Designing a minibinder against a SpoU-type methyltransferase domain

This site poses a mixed chemical problem: a binder must cover nonpolar side chains while satisfying the charged groups and exposed backbone around them. The target is a bacterial tRNA/rRNA methyltransferase SpoU type domain-containing protein, and the binder has 75 residues and three helices. All structures and binding effects here are predictions, not measurements.

Target sequence: MNRKWIQHRFSGSVPCMKQVILCDIRSHYNVGAIFRTCDAAGVAKVWLAGVTPSPKDRFGRVVPEIHKTALGAEESIPSEVTTDVVATIAKLQAAGSTVVAIEQAPNSISLTNFVVPADVVYVLGSETKGLPPEILAAVDRVVEIPMLGIKESLNVSVACGIVLYH

Starting binder, the first working design: GDEDEDEGEEIELSEEERKRIAEEMADLFMEIYDGRPLTDEQWRQIQEKSRLIERNREVKMAFLDKLDAAVARRR

Modelled complex:
Amino acid sequence: MNRKWIQHRFSGSVPCMKQVILCDIRSHYNVGAIFRTCDAAGVAKVWLAGVTPSPKDRFGRVVPEIHKTALGAEESIPSEVTTDVVATIAKLQAAGSTVVAIEQAPNSISLTNFVVPADVVYVLGSETKGLPPEILAAVDRVVEIPMLGIKESLNVSVACGIVLYH
Amino acid sequence: GDEDEDEGEEIELSEEERKRIAEEMADLFMEIYDGRPLTDEQWRQIQEKSRLIERNREVKMAFLDKLDAAVARRR
């Protein structure tokens, strides 16, 4: 038994480095909720892509609608805007991260069968449009949350919390 | 960037209903956090409560508050 991994703890029984990429999340309140959930789960970094609002506006001021749900978590967790998600995914993979899209797709695996890698990056997309094909083609794994035949998607901040706590 | 906000409409809920939904959802999340597999009924409850959280900001905030408290107790 390798005892070294026991000394690193992130929100569970197995040490894990976690990052999150937010693609085209439109709701400021959901982005703020995601930051709070990420803070609670010990997420190391949040990447902001597409139309996803940043916690700071172009003048560096706090965005109130994000702050209302994040309540300072957006200050605790480093975040970065990316203009090229596929290049960001490739860089994270080259650095040793397993990049996992959360999406219902024909080749997805159920979250209940998913073993969390030691260094994982979760990619979350628009609740209405999901993730673009180029992102799905770039990731290492596609994982879905059990939906039990229901067609409506989960709230994206809820989905984020489920996968982070898994 | 588009000006569109949340897609769901706000739903009126009593204070008692908001508190119950938030607490039940936090409890479900803590089952996941504790490594316990959820039953099909528990997954259905997550799906239903997720819709209410989407449509009521006060429930969303109450849920996040209860979740933070639950995680803090496990530190």

Binder Glu54, in helix 2, lies against target Asn155 and hydrogen-bonds to it. Which is predicted to bind more tightly, the working design or a mutant with serine in place of Glu54?

Result: The mutant, which becomes the working design. Serine keeps the bond, while binder Asp6 gains hydrogen bonds to target Asn30 and Asn155, despite approaching the like-charged Glu127. The shorter side chain may make room for Asp6.

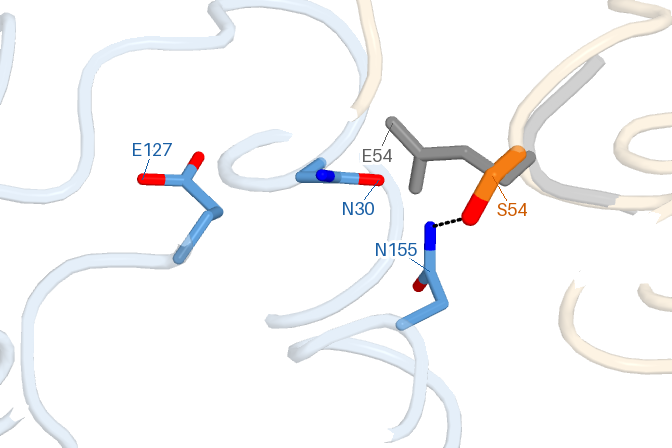
Serine (orange) in place of Glu54 (gray), with target Asn30, Glu127 and Asn155 (blue). The close-ups each come from a single predicted structure, whose polar contacts are dashed; the text follows the consensus of the predictions, so the two can differ.

Binder Gln47 hydrogen-bonds to the target backbone at Pro146 and Met147 and touches Met147, Ile150 and Leu154. Would arginine in place of Gln47 give a firmer predicted hold?

Result: No, about as firm, so glutamine stays. Arginine keeps the packing and trades the Met147 backbone bond for one to target Glu152, apparently an even exchange.

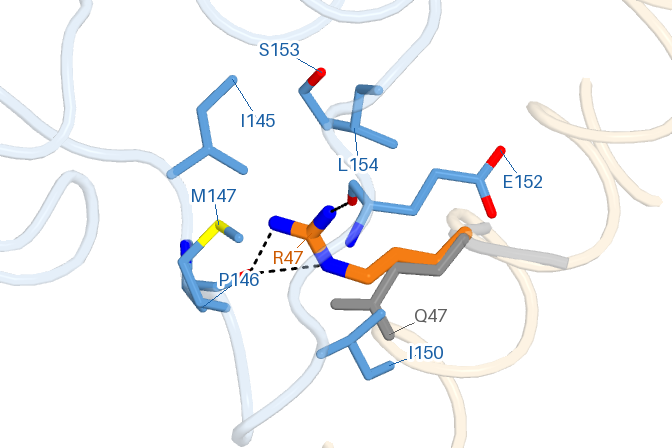
Arginine in place of Gln47, with target Pro146, Met147, Ile150, Glu152 and Leu154.

Binder Arg36 has no steady partner, Ile46 grazes target Leu154, Val158 and Ile162, and binder Asp65 forms a salt bridge with target Arg36. Do phenylalanine in place of both Arg36 and Ile46, and lysine in place of Asp65, affect predicted binding?

Result: They seem to: it weakens greatly, and no reliable bound arrangement emerges. Lysine could repel target Arg36, but the edits' effects cannot be separated.

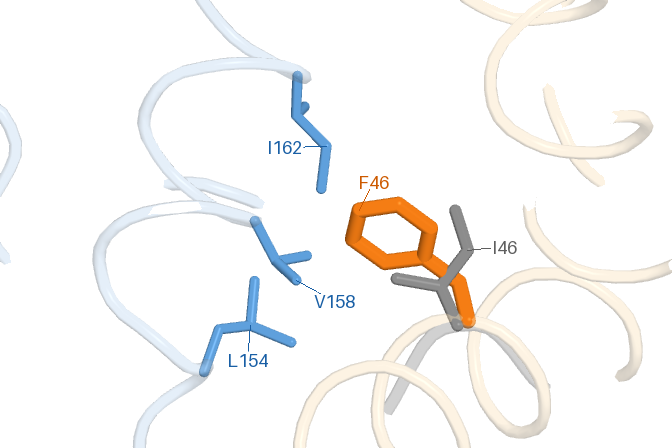
Phenylalanine in place of Ile46, overlaid on the earlier pose, with target Leu154, Val158 and Ile162.

Is predicted binding better with only alanine in place of Ile46, that light contact with target Leu154, Val158 and Ile162?

Result: No, it is far worse, and the binder cannot be placed with confidence. Such slight contacts hardly explain this; isoleucine may brace the binder's own helices.

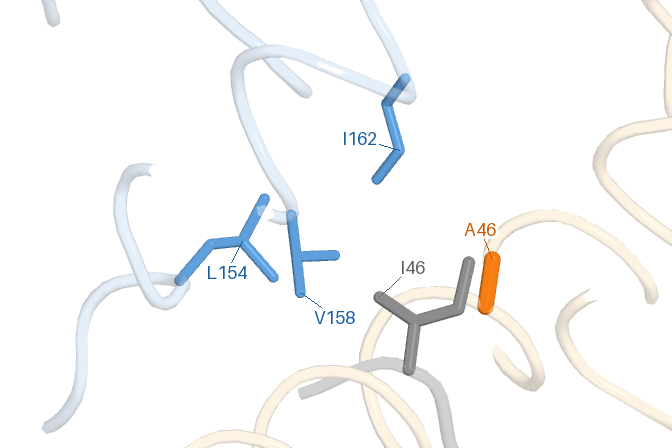
Alanine in place of Ile46, with target Leu154, Val158 and Ile162.

Binder Trp43, in helix 2, rests against target Ile145, Pro146 and Ile162. Does valine in place of Trp43 enhance predicted affinity?

Result: No, it is greatly diminished, with no dependable pose. Valine is probably too small to cover this nonpolar patch.

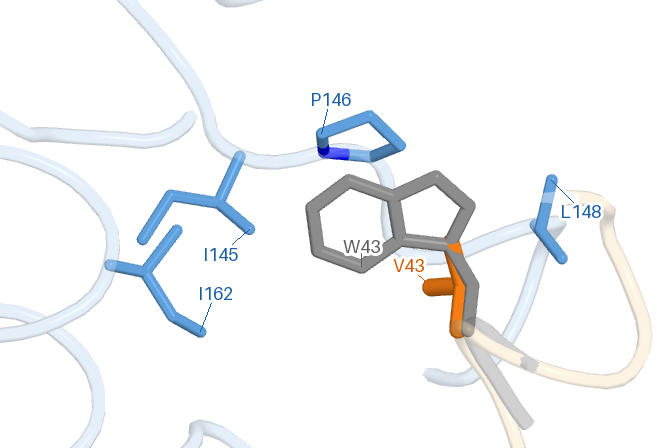
Valine in place of Trp43, overlaid on the earlier pose, with target Ile145, Pro146, Leu148 and Ile162.

Binder Ser50 touches target Val158 and bonds to the backbone of Asn155, also the partner of binder Ser54. Binder Arg57 bonds to target Tyr29. What is the verdict on asparagine in place of Ser50, with glutamate in place of both Ser54 and Arg57?

Result: Unfavourable, with far weaker predicted binding. Asn50 keeps the backbone bond, but positions 54 and 57 and binder Asp6 lose their hydrogen bonds. This thinner polar network may be responsible.

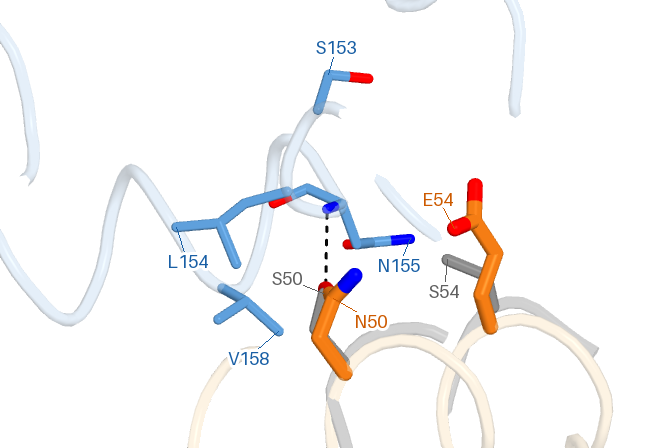
Asparagine in place of Ser50 and glutamate in place of Ser54, with target Leu154, Asn155 and Val158.

Binder Leu67, in helix 3, leans on target Tyr165. Which is predicted to bind more tightly, the working design or a mutant with lysine in place of Leu67?

Result: The working design, by far. The mutant's placement is uncertain, perhaps because burying a charge beside the aromatic ring is costly.

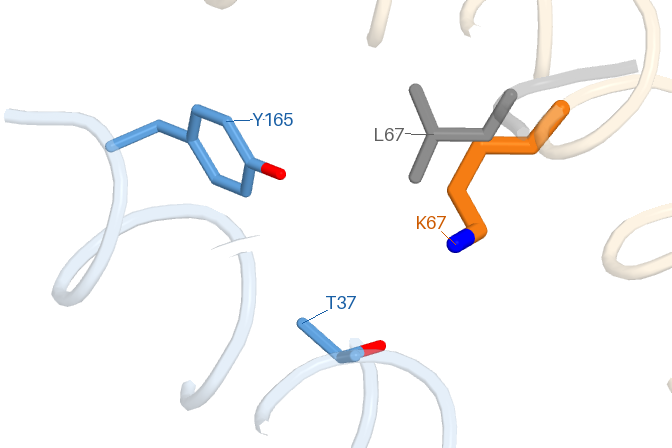
Lysine in place of Leu67, with target Thr37 and Tyr165.

Binder Tyr33, in helix 1, also meets target Tyr165. Would threonine in place of Tyr33 give a firmer modelled hold?

Result: No, a far looser one. Threonine only brushes Tyr165, and binder Gln47 shifts a backbone bond from target Met147 to Leu148. A small polar side chain may suit the ring poorly.

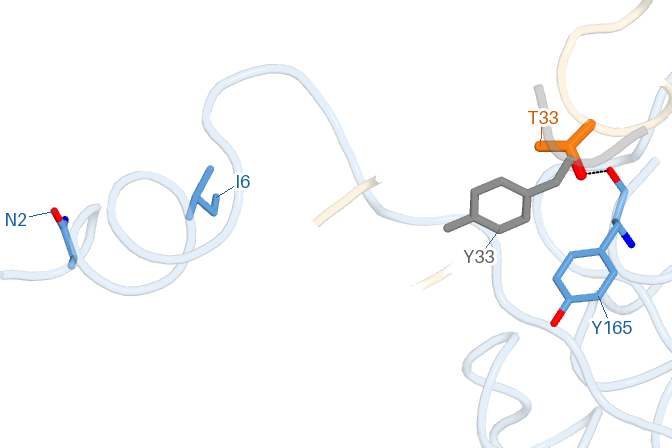
Threonine in place of Tyr33, with target Asn2, Ile6 and Tyr165.

Binder Glu3, in the opening loop, skims target Arg26 and Thr128. Does alanine in place of Glu3 affect predicted binding?

Result: It doesn't appear to, and glutamate stays. Alanine makes no lasting contact, suggesting that those touches contribute little.

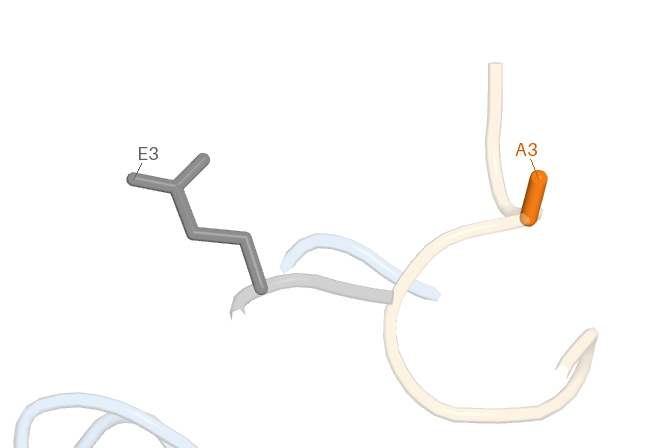
Alanine in place of Glu3, with the old binder overlaid on the new pose and no target residue near enough to draw.

Binder Asp2 has no steady partner, while Met61 contacts target Thr69 and Leu71, and binder Leu64 contacts target Ala33 and Arg36. Is predicted binding better with glutamate in place of Asp2 and phenylalanine in place of both Met61 and Leu64?

Result: No, it is worse. Glu2 grazes target Arg26, Phe61 meets target Tyr29, Lys68 and Thr69, and Phe64 reaches target Ser157 but loses a backbone bond to target Arg36. The rings may be too bulky to seat helix 3 well, though neither is tested alone.

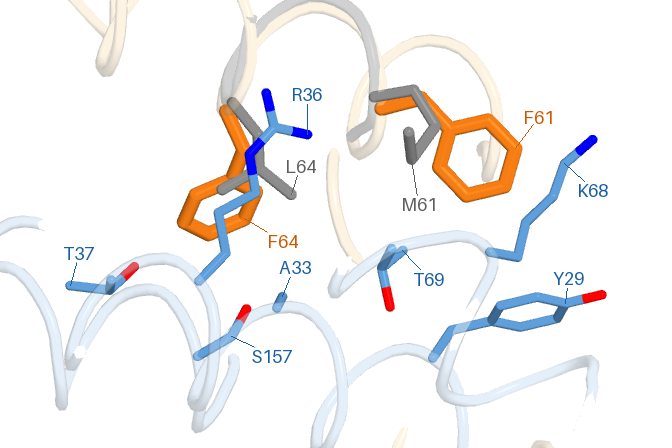
Phenylalanine in place of Met61 and Leu64, with target Tyr29, Ala33, Arg36, Thr69 and Ser157.

Does valine in place of Tyr33, which sits against target Tyr165, enhance predicted affinity?

Result: Yes, and the edit joins the working design. Valine keeps that contact, although binder Phe29 loses its own with Tyr165 and binder Gln47 loses its bond to target Met147. Valine resembles threonine with a methyl replacing the hydroxyl, so nonpolar character probably explains their opposite outcomes. The contacts leave its advantage over tyrosine unexplained.

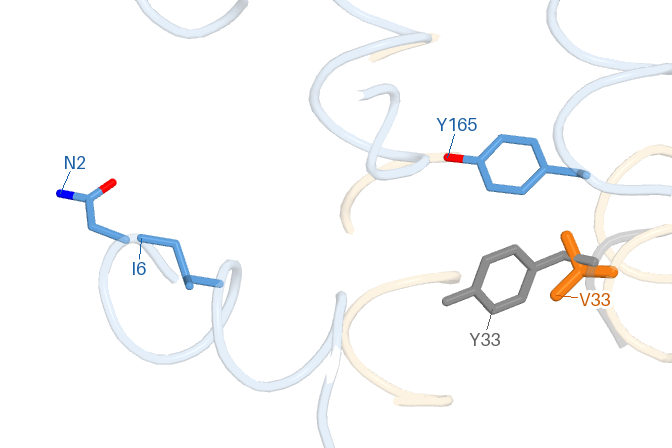
Valine in place of Tyr33, with target Asn2, Ile6 and Tyr165.

Binder Glu5 skims target Thr128, and binder Gln47 touches target Met147, Ile150 and Leu154. Binder Arg57 bonds to target Tyr29 but lies near the target's positive Lys68. What is the verdict on aspartate in place of Glu5, histidine in place of Gln47 and tyrosine in place of Arg57?

Result: Favourable: predicted binding improves, and all three are carried forward. Asp5 has no steady contact, while His47 keeps the packing and bonds to the backbone of target Pro146. Tyr57 lies against target Tyr29, Lys68 and Thr69 and bonds to the Lys68 backbone. The new bonds and reduced repulsion may both help, but no edit earns sole credit.

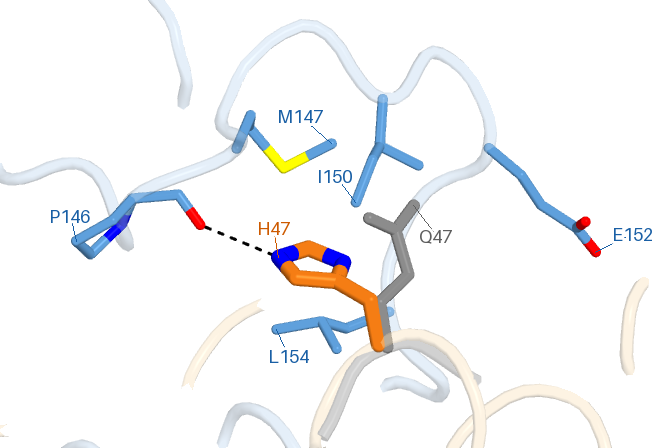
Histidine in place of Gln47, with target Pro146, Met147, Ile150 and Leu154.

Binder Ile53 touches target Val158, Tyr57 has the contacts just described, and binder Leu64 meets target Ala33 and Arg36. Which is predicted to bind more tightly, the working design or a mutant with phenylalanine in place of Ile53, histidine in place of Tyr57 and tryptophan in place of Leu64?

Result: The working design. Phe53 still touches Val158, but His57 retains only target Tyr29, and Trp64 moves to target Thr37 and Ser157. Losing the bonds to target Lys68 and Arg36 plausibly contributes.

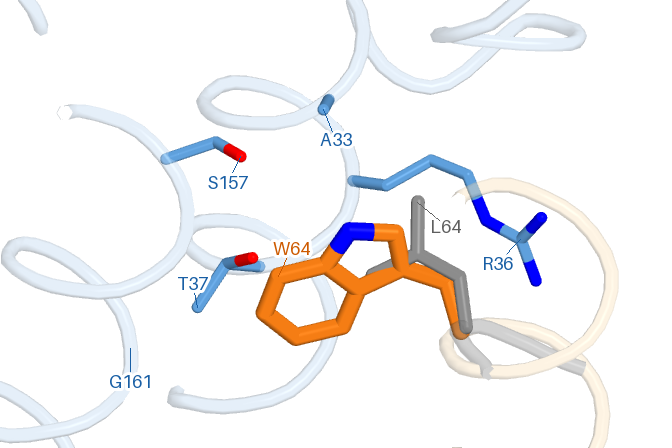
Tryptophan in place of Leu64, with target Ala33, Arg36, Thr37 and Ser157.

Binder Trp43 now covers target Ile145, Pro146, Leu148 and Ile162. Would valine in place of Trp43 give this working design a firmer predicted hold?

Result: No, a weaker one. Valine touches target Ile150 instead, the binder shifts, and contacts made by its Phe29, Ile32 and Asp40 are lost as others form. The large ring seems to anchor the pose.

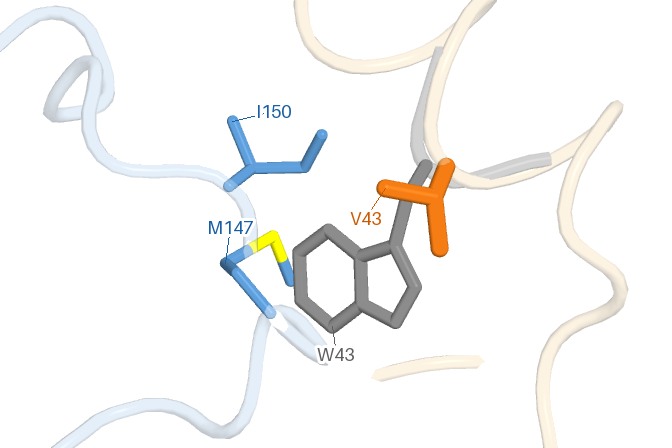
Valine in place of Trp43, with the old binder overlaid on the new pose beside target Met147 and Ile150.

Binder Ser54 bonds to target Asn155, Leu67 now just brushes target Tyr165, and binder Asp68 pairs with target Arg36. Do methionine in place of Ser54, isoleucine in place of Leu67 and asparagine in place of Asp68 affect predicted binding?

Result: They seem to: it weakens. Met54 touches Asn155 without bonding, Ile67 remains marginal, and Asn68 meets target Ala40 with no salt bridge. The lost polar interactions are the likely cost.

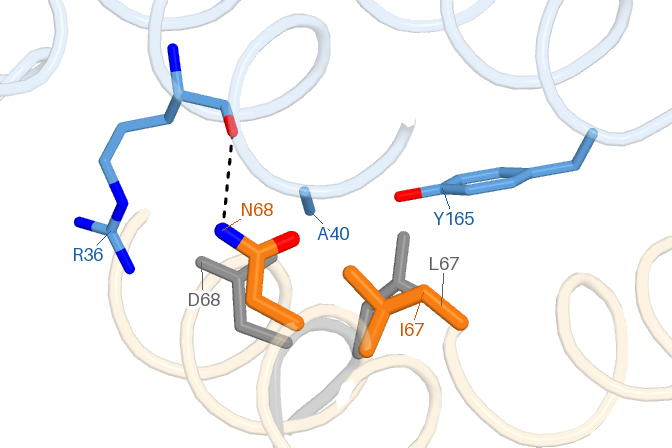
Asparagine in place of Asp68 and isoleucine in place of Leu67, with target Arg36, Ala40 and Tyr165.

The best design overall carries Asp5, Val33, His47, Ser54 and Tyr57. It is predicted to bind far better than the start, with a confidently modelled interface.

Final sequence: GDEDDDEGEEIELSEEERKRIAEEMADLFMEIVDGRPLTDEQWRQIHEKSRLISRNYEVKMAFLDKLDAAVARRR

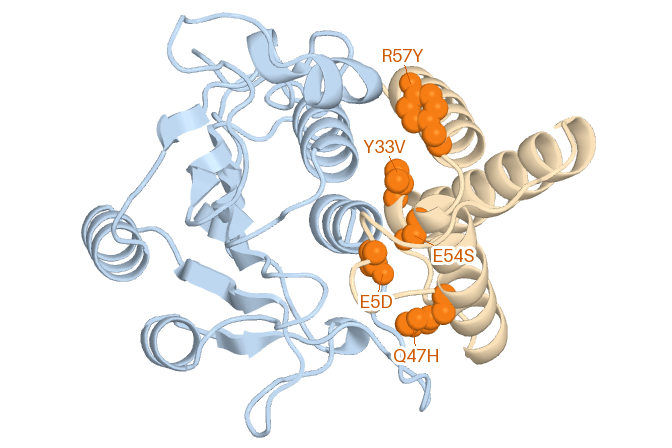
The final complex, with the target pale blue, the binder pale orange and the changed side chains as orange spheres.

The predictions favour a nonpolar centre: binder Trp43 over target Ile145, Pro146, Leu148 and Ile162, with binder Met25, Phe29, Ile32, Val33 and Ile53 along the target helix bearing Val158 and Tyr165. Binder Ile46 is worth keeping despite its light contact. Around this centre they favour a small hydrogen-bonding residue at binder position 54. On the less certain evidence of combined edits, they also favour His47 and Tyr57 bonding to target backbone, Met61 and Leu64 over aromatic replacements, and Asp65 and Asp68 facing target Arg36. They argue against shrinking binder positions 43 or 46, placing threonine at 33 or lysine at 67, and giving up those salt bridges.